Mutating a minibinder against a RimI-like acetylase

The starting design is an 89-residue minibinder that lays its beta sheet across a helix and a loop of its target, a ribosomal protein S18 acetylase RimI-like enzyme from Bacillales. A binder loop reaches beyond the sheet toward another target helix. All structures and binding effects described here are computed predictions, and none is a laboratory measurement.

Target sequence: MIKKIDISINKNAENILEIQIPAYKVEAEIIGSYDIPPLKDTIDTLKQCGETFFGYYLNEELCGAISIKVEDDEVDIHRLIVHPNYFRKGLAQKLLNFIVSKFEIETIKVATGSKNAPAVSFYKKNGFQNIKEVTVNEQLSLTFFEKKL

Starting binder sequence: MKINIEELKDKEVSEIAVLRSDEEKFFVLLVLYREKGKKPIFMQSQRIEDEEEVRRLVNEIKRLFPNAEVYLYDAEAGSFDEYEKFEPR

Predicted starting complex, target first:
């Protein structure tokens, strides 16, 4: 079941962080670097981020989450999190589909690490187009994806 | 970041996830487990290049937890929903 999460509540931010950190550590090992922004979040940075969160729950347990910002008819995905204990259940796809169905969107955008092969592959399979790549520093490049709906 | 099998002996291990990169020639192991009444969690390995080391670790864990399922995932594929059974020796 997918529910909106009030990230301003301390316990909710704690619950998100409890799945975010372990999930991104797996991706960091695949990327080959632990110096990535999602691993630097705290309860306070989550509460202050200005993003809208939706969580996927099984038996009252938070299994995955997506966070977005909405401006006009554009949606910008900021986080897509699936806890490794819930692999093989299609949660990332269900969260993305929920966002697409919930909002009247002309354009959906996301940026991800260029070396984050799982994320890059997921967005390509979902019809996102590579718009540009930006080198942030010697260890990090971002690929910006966009999908017209 | 090494799998510590001694820490698993009083836990409930449900799955060993073998993440394989065909392109970069490495594996990452996740051992999915829980303590009774607690949220499920996992241990994570560093990259392992030697497939025989992966099989040895999987076999050792399977001997302690015969009911644990072992799945192989493509580390370069999407949302880790592409998988197959990993056959231990």
């Amino acid at each position: 079941m997918i529910k909106k999460i009030d990230i301003s509540i301390n316990k909710n931010a704690e619950n998100i962080l409890e799945i975010q950190i372990p999930a991104y550590k797996v991706e960091a090992e695949i990327i080959g670097s632990y110096d990535i922004p999602p691993l630097k979040d705290t309860i306070d940075t989550l509460k202050q981020c200005g993003e809208t969160f939706f969580g996927y729950y099984l038996n009252e347990e938070l299994c995955g989450a997506i966070s977005i910002k909405v401006e006009d008819d554009e949606v910008d995905i900021h986080r897509l999190i699936v806890h490794p204990n819930y692999f093989r259940k299609g949660l990332a796809q269900k969260l993305l589909n929920f966002i697409v169905s919930k909002f009247e969107i002309e354009t959906i955008k996301v940026a991800t690490g260029s070396k984050n092969a799982p994320a890059v592959s997921f967005y390509k399979k979902n019809g996102f187009q590579n718009i540009k790549e930006v080198t942030v520093n010697e260890q990090l490049s971002l690929t910006f994806f966009e999908k017209k709906l | 970041m090494k799998i510590n099998i001694e820490e698993l002996k009083d836990k409930e291990v449900s799955e060993i996830a073998v993440l394989r990169s065909d392109e970069e020639k490495f594996f990452v192991l996740l051992v999915l487990y829980r303590e009774k009444g607690k949220k499920p969690i996992f241990m994570q390995s560093q990259r392992i290049e030697d497939e025989e080391e992966v099989r040895r670790l999987v076999n050792e864990i399977k001997r302690l937890f015969p009911n644990a399922e072992v799945y192989l995932y493509d580390a370069e594929a999407g949302s880790f929903d592409e998988y197959e059974k990993f056959e231990p020796r």

The binder's sheet covers V26 and E29 on the first target helix, along with H83, P84 and N85 in the target loop. Binder residues E15, Y71, Y73 and Y83 gather around target R88, and the binder loop from A75 to E82 extends to the target helix carrying P118 and F122. Each step mutates the parent, meaning the best binder so far, and is compared with it.

Step 1 pairs K39→E with F80→N. K39 forms a salt bridge with target E18, while F80 rests against target I30, F87 and P118 and shares a backbone hydrogen bond with target R88. Predicted affinity decreases sharply, and the variant cannot be placed reliably. Either reversing a charge or putting a small polar group on a greasy patch could be responsible.

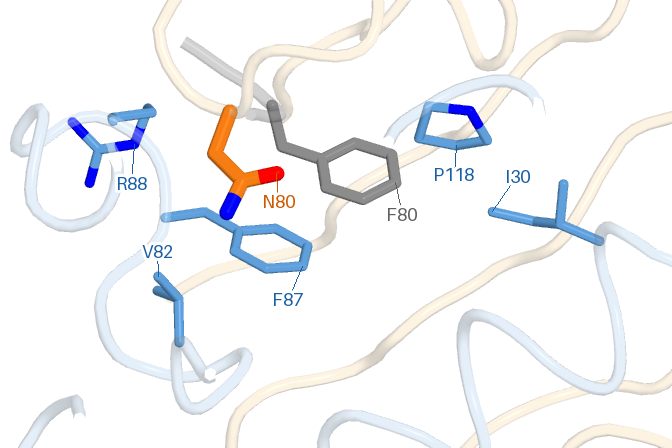
F80→N near target I30, F87, R88 and P118, with the old side chain in gray, the new one in orange and target residues in blue. Only one of the repeated predictions is pictured each time, with dashes for its possible hydrogen bonds; only those that persist from model to model count as bonds in the text.

Step 2 makes one mutation, S79→F, at a loop serine that touches target F122. The variant outperforms the parent in silico and takes its place. The new ring reaches target L80, V82, A92 and A119 as well as F122, probably filling a hydrophobic pocket for which serine is too small and polar.

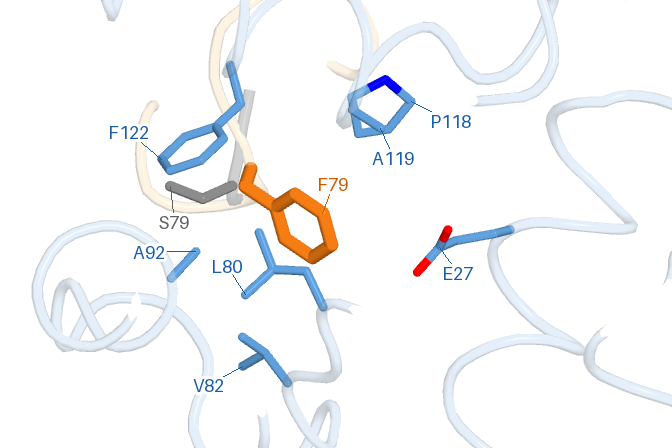
S79→F among target L80, V82, A92, A119 and F122.

In step 3, A75→L accompanies F79→D. A75 only grazes target I30, A117 and P118, and F79 occupies the pocket just described. The pair ranks worse. L75 settles against target I30 and P118, but D79 keeps only target F122. Trading a buried ring for a charge likely costs more than any help the leucine gives.

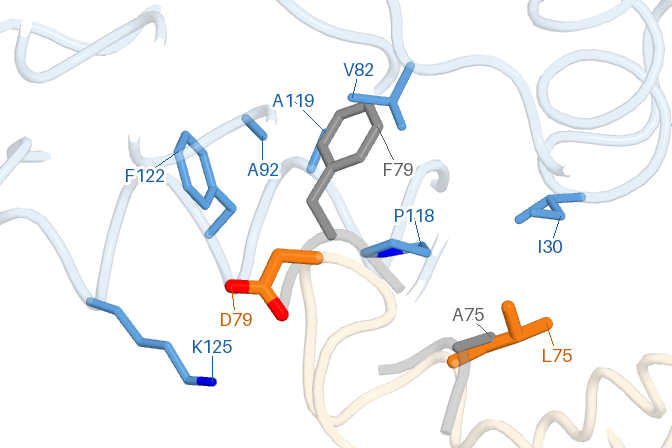
F79→D and A75→L with target I30, V82, A92, P118 and F122.

Step 4 combines F26→V, K39→H and Q44→V. F26 leans on target I30, K39 now just brushes target E18, and Q44 hydrogen bonds to target Y34 and the backbone of target K25 and V26. This set is predicted to be very damaging. V26 scarcely reaches target I30, H39 bonds to target E61, and V44 touches target E29 without the old hydrogen bonds. The valines may be too short to replace what they remove.

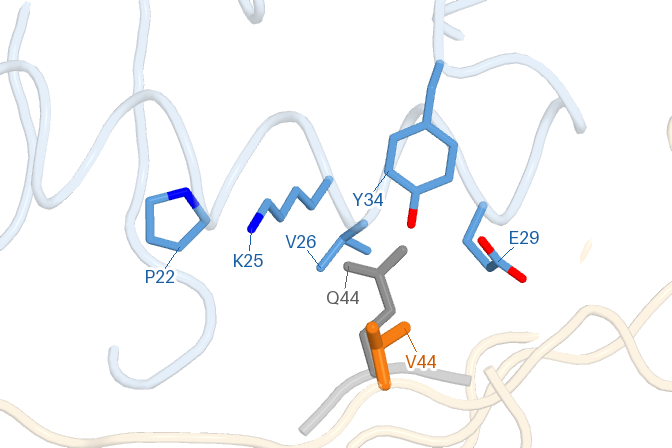
Q44→V beside target K25, V26, E29 and Y34.

Step 5 tries V28→L, lengthening a strand residue that lies against target E29. Predicted affinity decreases. Leucine touches the same glutamate, so the contacts do not explain the result, though valine's greater preference for beta strands may matter.

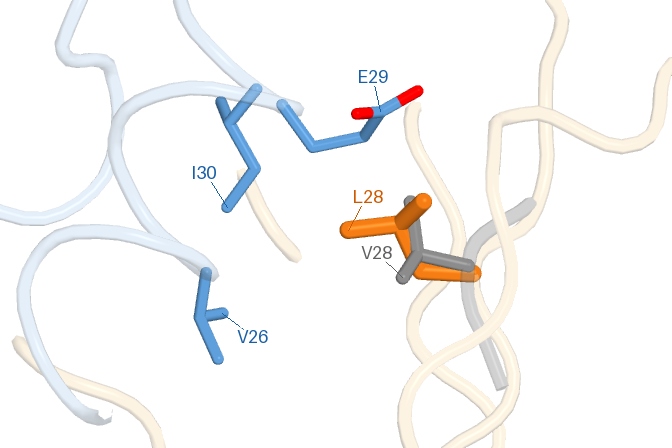
V28→L next to target V26, E29 and I30.

Step 6 brings R47→S, E76→N and A77→L. R47 lies along target E29 and bonds to the backbone of target E29 and I30. E76 bonds through its own backbone to target S121, which A77 skims. The variant underperforms badly in silico. S47 still bonds to target E29 but lets go of I30, N76 keeps the backbone bond, and L77 makes only glancing contact. Losing arginine's reach to the end of the target helix is a plausible cause.

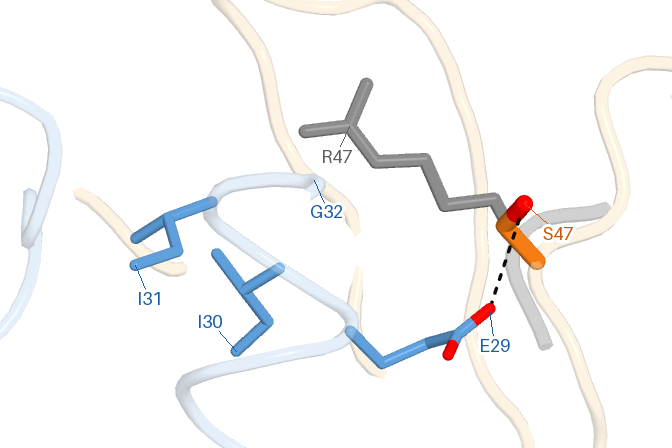
R47→S alongside target E29, I30, I31 and G32.

Three leucines arrive in step 7: G78→L, D81→L and Y83→L. The G78 backbone bonds to target S121, D81 bonds to the backbone of target R88, K89 and G90, and Y83 presses on target R88. The result ranks far worse, with no dependable bound arrangement. A leucine side chain cannot accept hydrogen bonds as aspartate does, which may be part of the problem.

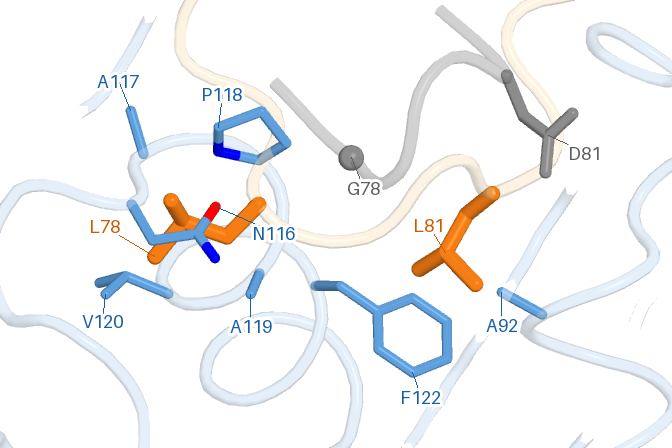
D81→L and G78→L, with the variant laid onto the parent's pose, near target A92, P118, A119 and F122.

Step 8 applies R47→L, G78→W and D81→N. The old residues hydrogen bond, respectively, to target E29 and I30, to target S121, and to the target backbone from R88 to G90. Predicted affinity decreases steeply, and the modelled position is uncertain. Disturbing three polar attachments together may be too much, even though asparagine keeps roughly the shape of aspartate.

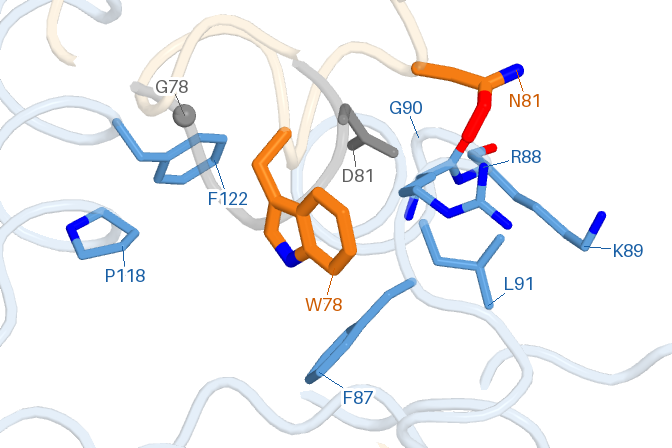
D81→N and G78→W with target F87, R88, K89, G90 and P118.

Step 9 consists of E15→W, Y71→D and Y83→W. E15 makes a salt bridge with target R88, and both tyrosines lie against that arginine. The combination is predicted to be severely damaging, and no trustworthy complex emerges. Presumably the cradle around target R88 depends on shape, and an acid at a different position does not restore it.

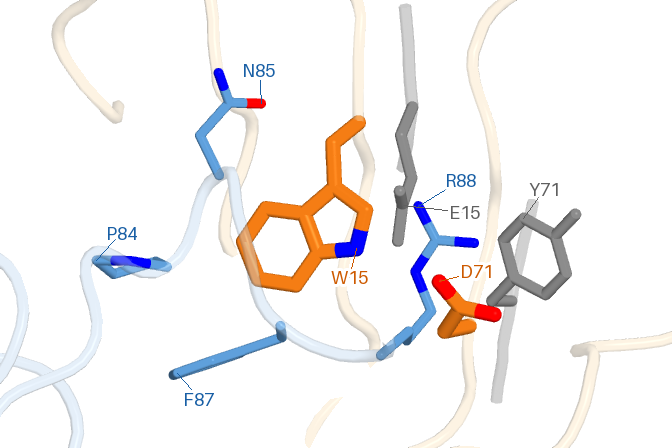
E15→W and Y71→D near target P84, N85, F87 and R88.

Step 10 tests F80→I alone, replacing the ring that touches target I30, F87 and P118. It ranks far worse. Isoleucine keeps the backbone bond to target R88, but of those three partners it retains only F87. Being hydrophobic is apparently not enough here, and the site seems to need the span of an aromatic ring.

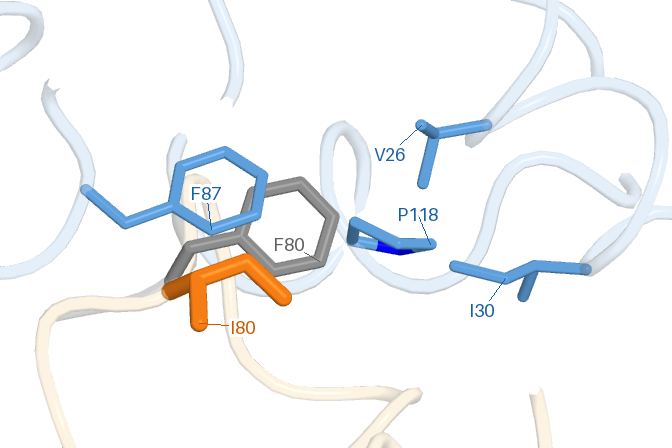
F80→I among target V26, I30, F87 and P118.

In step 11, F26→D and Y83→G replace rings that contact target I30 and R88, respectively. The variant underperforms by a wide margin in silico and has no clear placement. Both new residues are poor strand formers, so the binder's sheet may suffer along with its packing against the target.

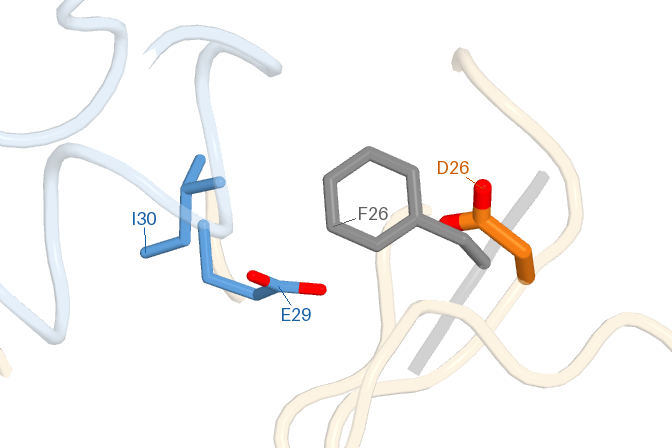
F26→D beside target E29 and I30.

Step 12 joins E69→D to Y73→R. E69 hardly meets target R88, whereas Y73 hydrogen bonds to it and lies against both it and target F87. A large decrease in predicted affinity follows. D69 has no lasting contact, and R73 only grazes target F87. The likely trouble is exchanging a well-seated ring for a positive charge near the target's arginine, though the two mutations are not separated.

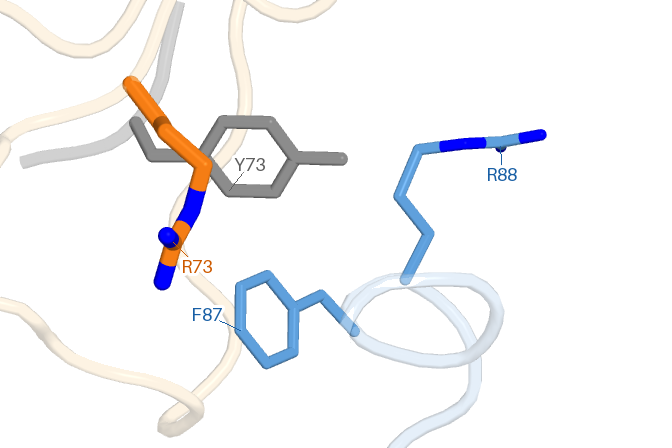
Y73→R next to target F87 and R88.

Step 13 makes L30→Y and E76→S. L30 sits against target V26 and P84, and the E76 backbone bonds to target S121. Together they rank far worse, leaving the binding mode unresolved. Serine could in principle keep a backbone bond, so crowding by the larger tyrosine is the more natural suspect.

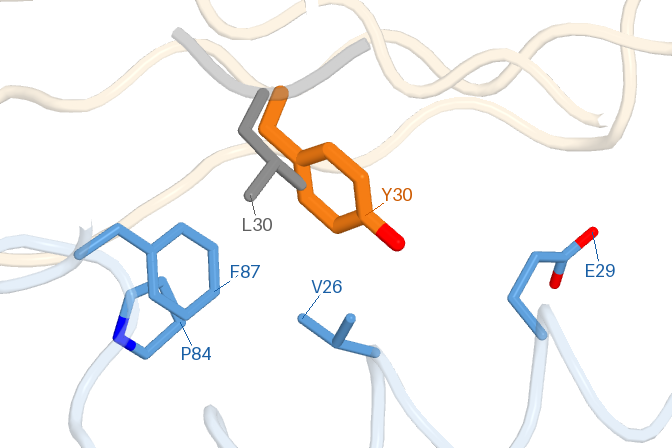
L30→Y with target V26, E29, P84 and F87.

Step 14 introduces S45→I and F80→Y. S45 lightly touches target E29, and F80 spans target I30, F87 and P118. Predicted affinity increases, and both mutations pass into the new parent. I45 lies on target V26 and E29, while Y80 keeps the old ring's contacts and adds target V26. Better hydrophobic cover of this helix probably helps, although this step cannot divide the credit.

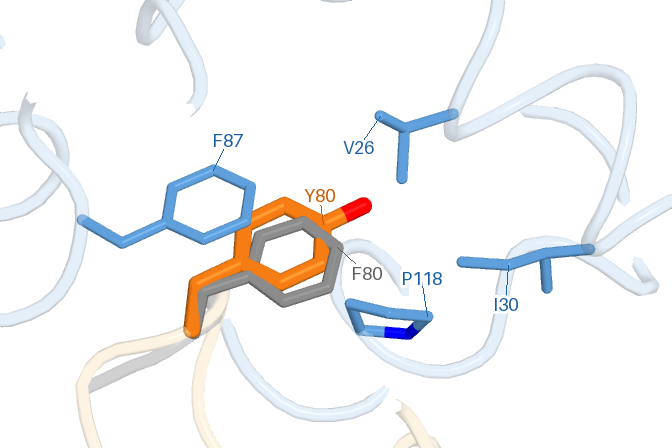
F80→Y among target V26, I30, F87 and P118.

Step 15 groups R55→Y, V70→A and A75→L. Neither R55 nor V70 has a consistent target contact, and A75 just skims target A117 and P118. The trio is predicted to be advantageous and becomes the parent. Y55 and A70 stay out of the interface, while L75 bridges target I30 and P118. That bridge may explain the gain, which would point to F79→D as the problem in step 3, but the other two mutations could act through the binder's fold.

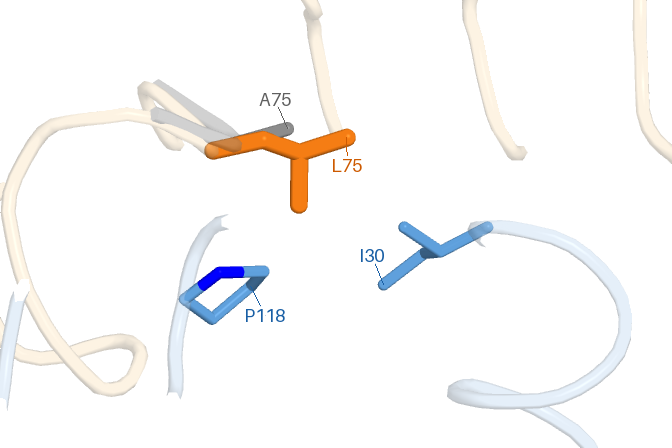
A75→L beside target I30 and P118.

In step 16 the mutations are L19→I, M43→L and Y80→S. L19 brushes target V26 and F87, M43 rests on target P22, V26 and P84, and Y80 covers target V26, I30, F87 and P118. The variant heavily underperforms in silico. I19 remains marginal, L43 loses target V26, and S80 holds no stable contact. Given step 10, the missing ring is probably the main cost.

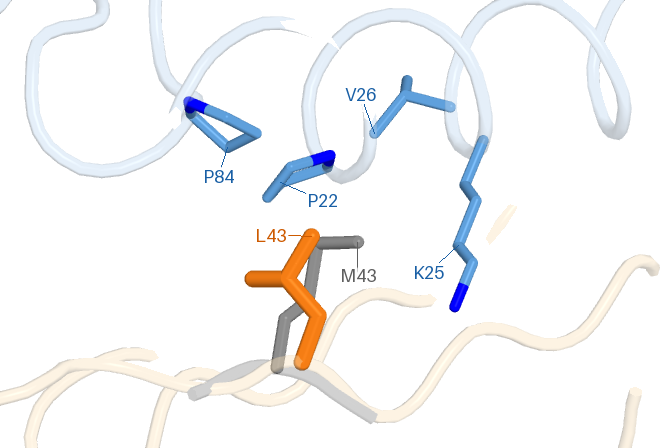
M43→L near target P22, K25, V26 and P84.

Step 17 is the reversal Y80→F, removing the hydroxyl from the ring that covers target V26, I30, F87 and P118. It is predicted to be tolerated, ranking about level, and the parent keeps Y80. Phenylalanine makes the same contacts, so the ring seems to be what counts. By inference, S45→I may have supplied much of the gain in step 14.

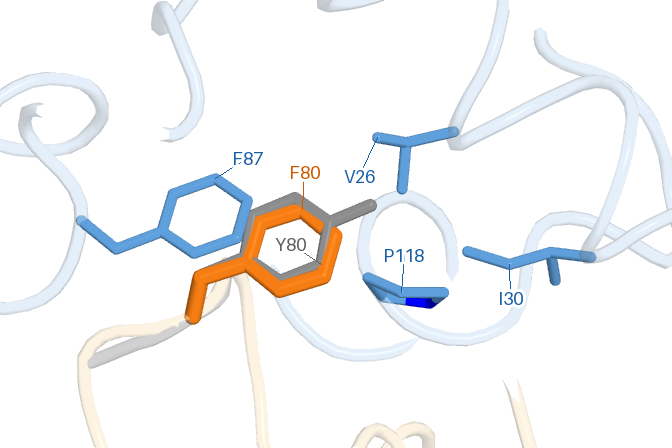
Y80→F with target V26, I30, F87 and P118.

Step 18 combines L30→M, D81→N and Y83→I. L30 touches target V26, P84 and F87, D81 bonds to the target backbone from R88 to G90, and Y83 flanks target R88. Predicted affinity decreases greatly, and no convincing complex is found. As in step 8, removing the aspartate's charge may loosen its hold on the target loop, but the other mutations could matter as much.

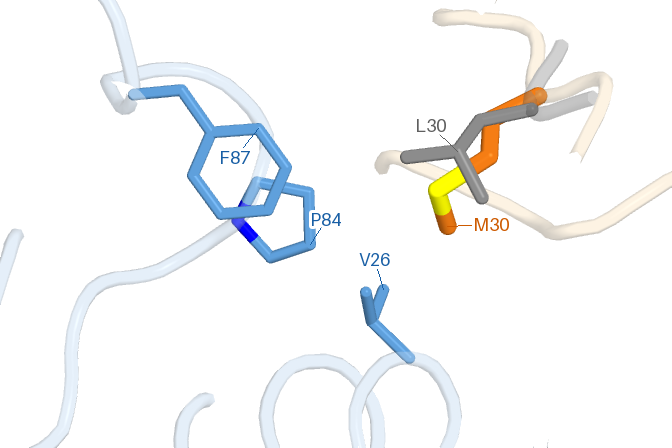
L30→M beside target V26, P84 and F87.

Step 19 tries G78→M, adding a side chain where the binder's backbone bonds to target S121. The variant ranks worse. M78 touches target F87 and P118, but the hydrogen bond disappears, and binder L30 loses target P84. Glycine may allow a loop shape that larger residues disturb.

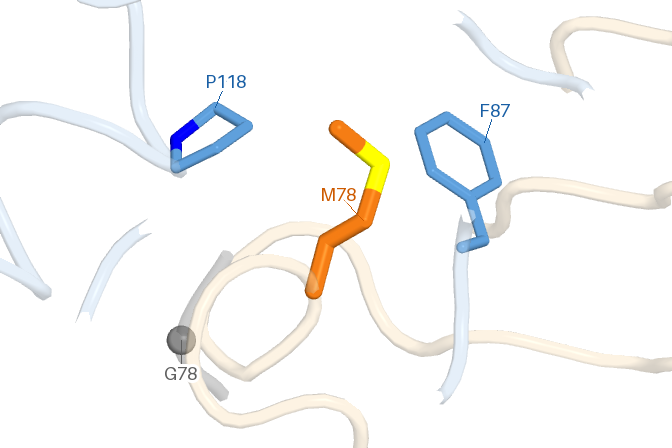
G78→M near target F87 and P118, with the parent laid onto the variant's pose.

The best design overall is the one from step 15, which ranks far better than the start and has a confidently predicted interface. It carries S45→I, R55→Y, V70→A, A75→L, S79→F and F80→Y.

Final binder sequence: MKINIEELKDKEVSEIAVLRSDEEKFFVLLVLYREKGKKPIFMQIQRIEDEEEVYRLVNEIKRLFPNAEAYLYDLEAGFYDEYEKFEPR

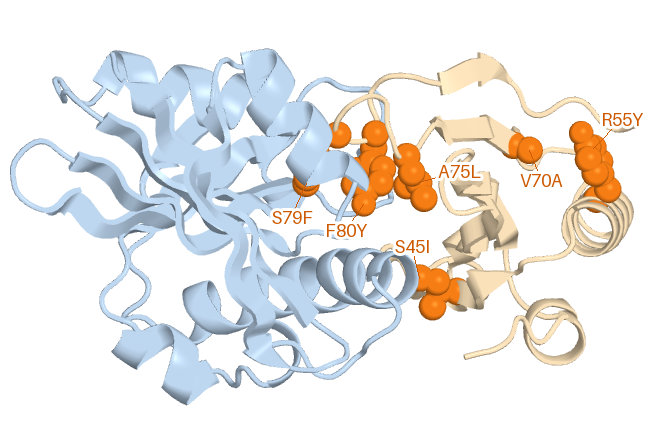
The whole final complex, with the target in pale blue, the binder in pale orange and side chains that differ from the start as orange spheres.

Against this target, the predictions favor two neighboring aromatic residues in the binder loop. Position 79 does best with phenylalanine in the pocket lined by target L80, V82, A92, A119 and F122. Position 80 takes phenylalanine or tyrosine across target V26, I30, F87 and P118. Single mutations support both preferences, as they do glycine at binder position 78 and valine over leucine at 28.

The remaining preferences rest on grouped mutations and are less certain. The favored binder covers the target surface around V26, I30 and P84 with hydrophobic F26, L30, M43, I45 and L75. It surrounds target R88 with acidic E15 and the rings of Y71, Y73 and Y83, and it uses D81 and R47 to hydrogen bond to exposed target backbone. The predictions argue against small or polar residues at binder positions 79 and 80, isoleucine in place of the ring at 80, bulk at 78, and changes that dismantle the contacts around target R88.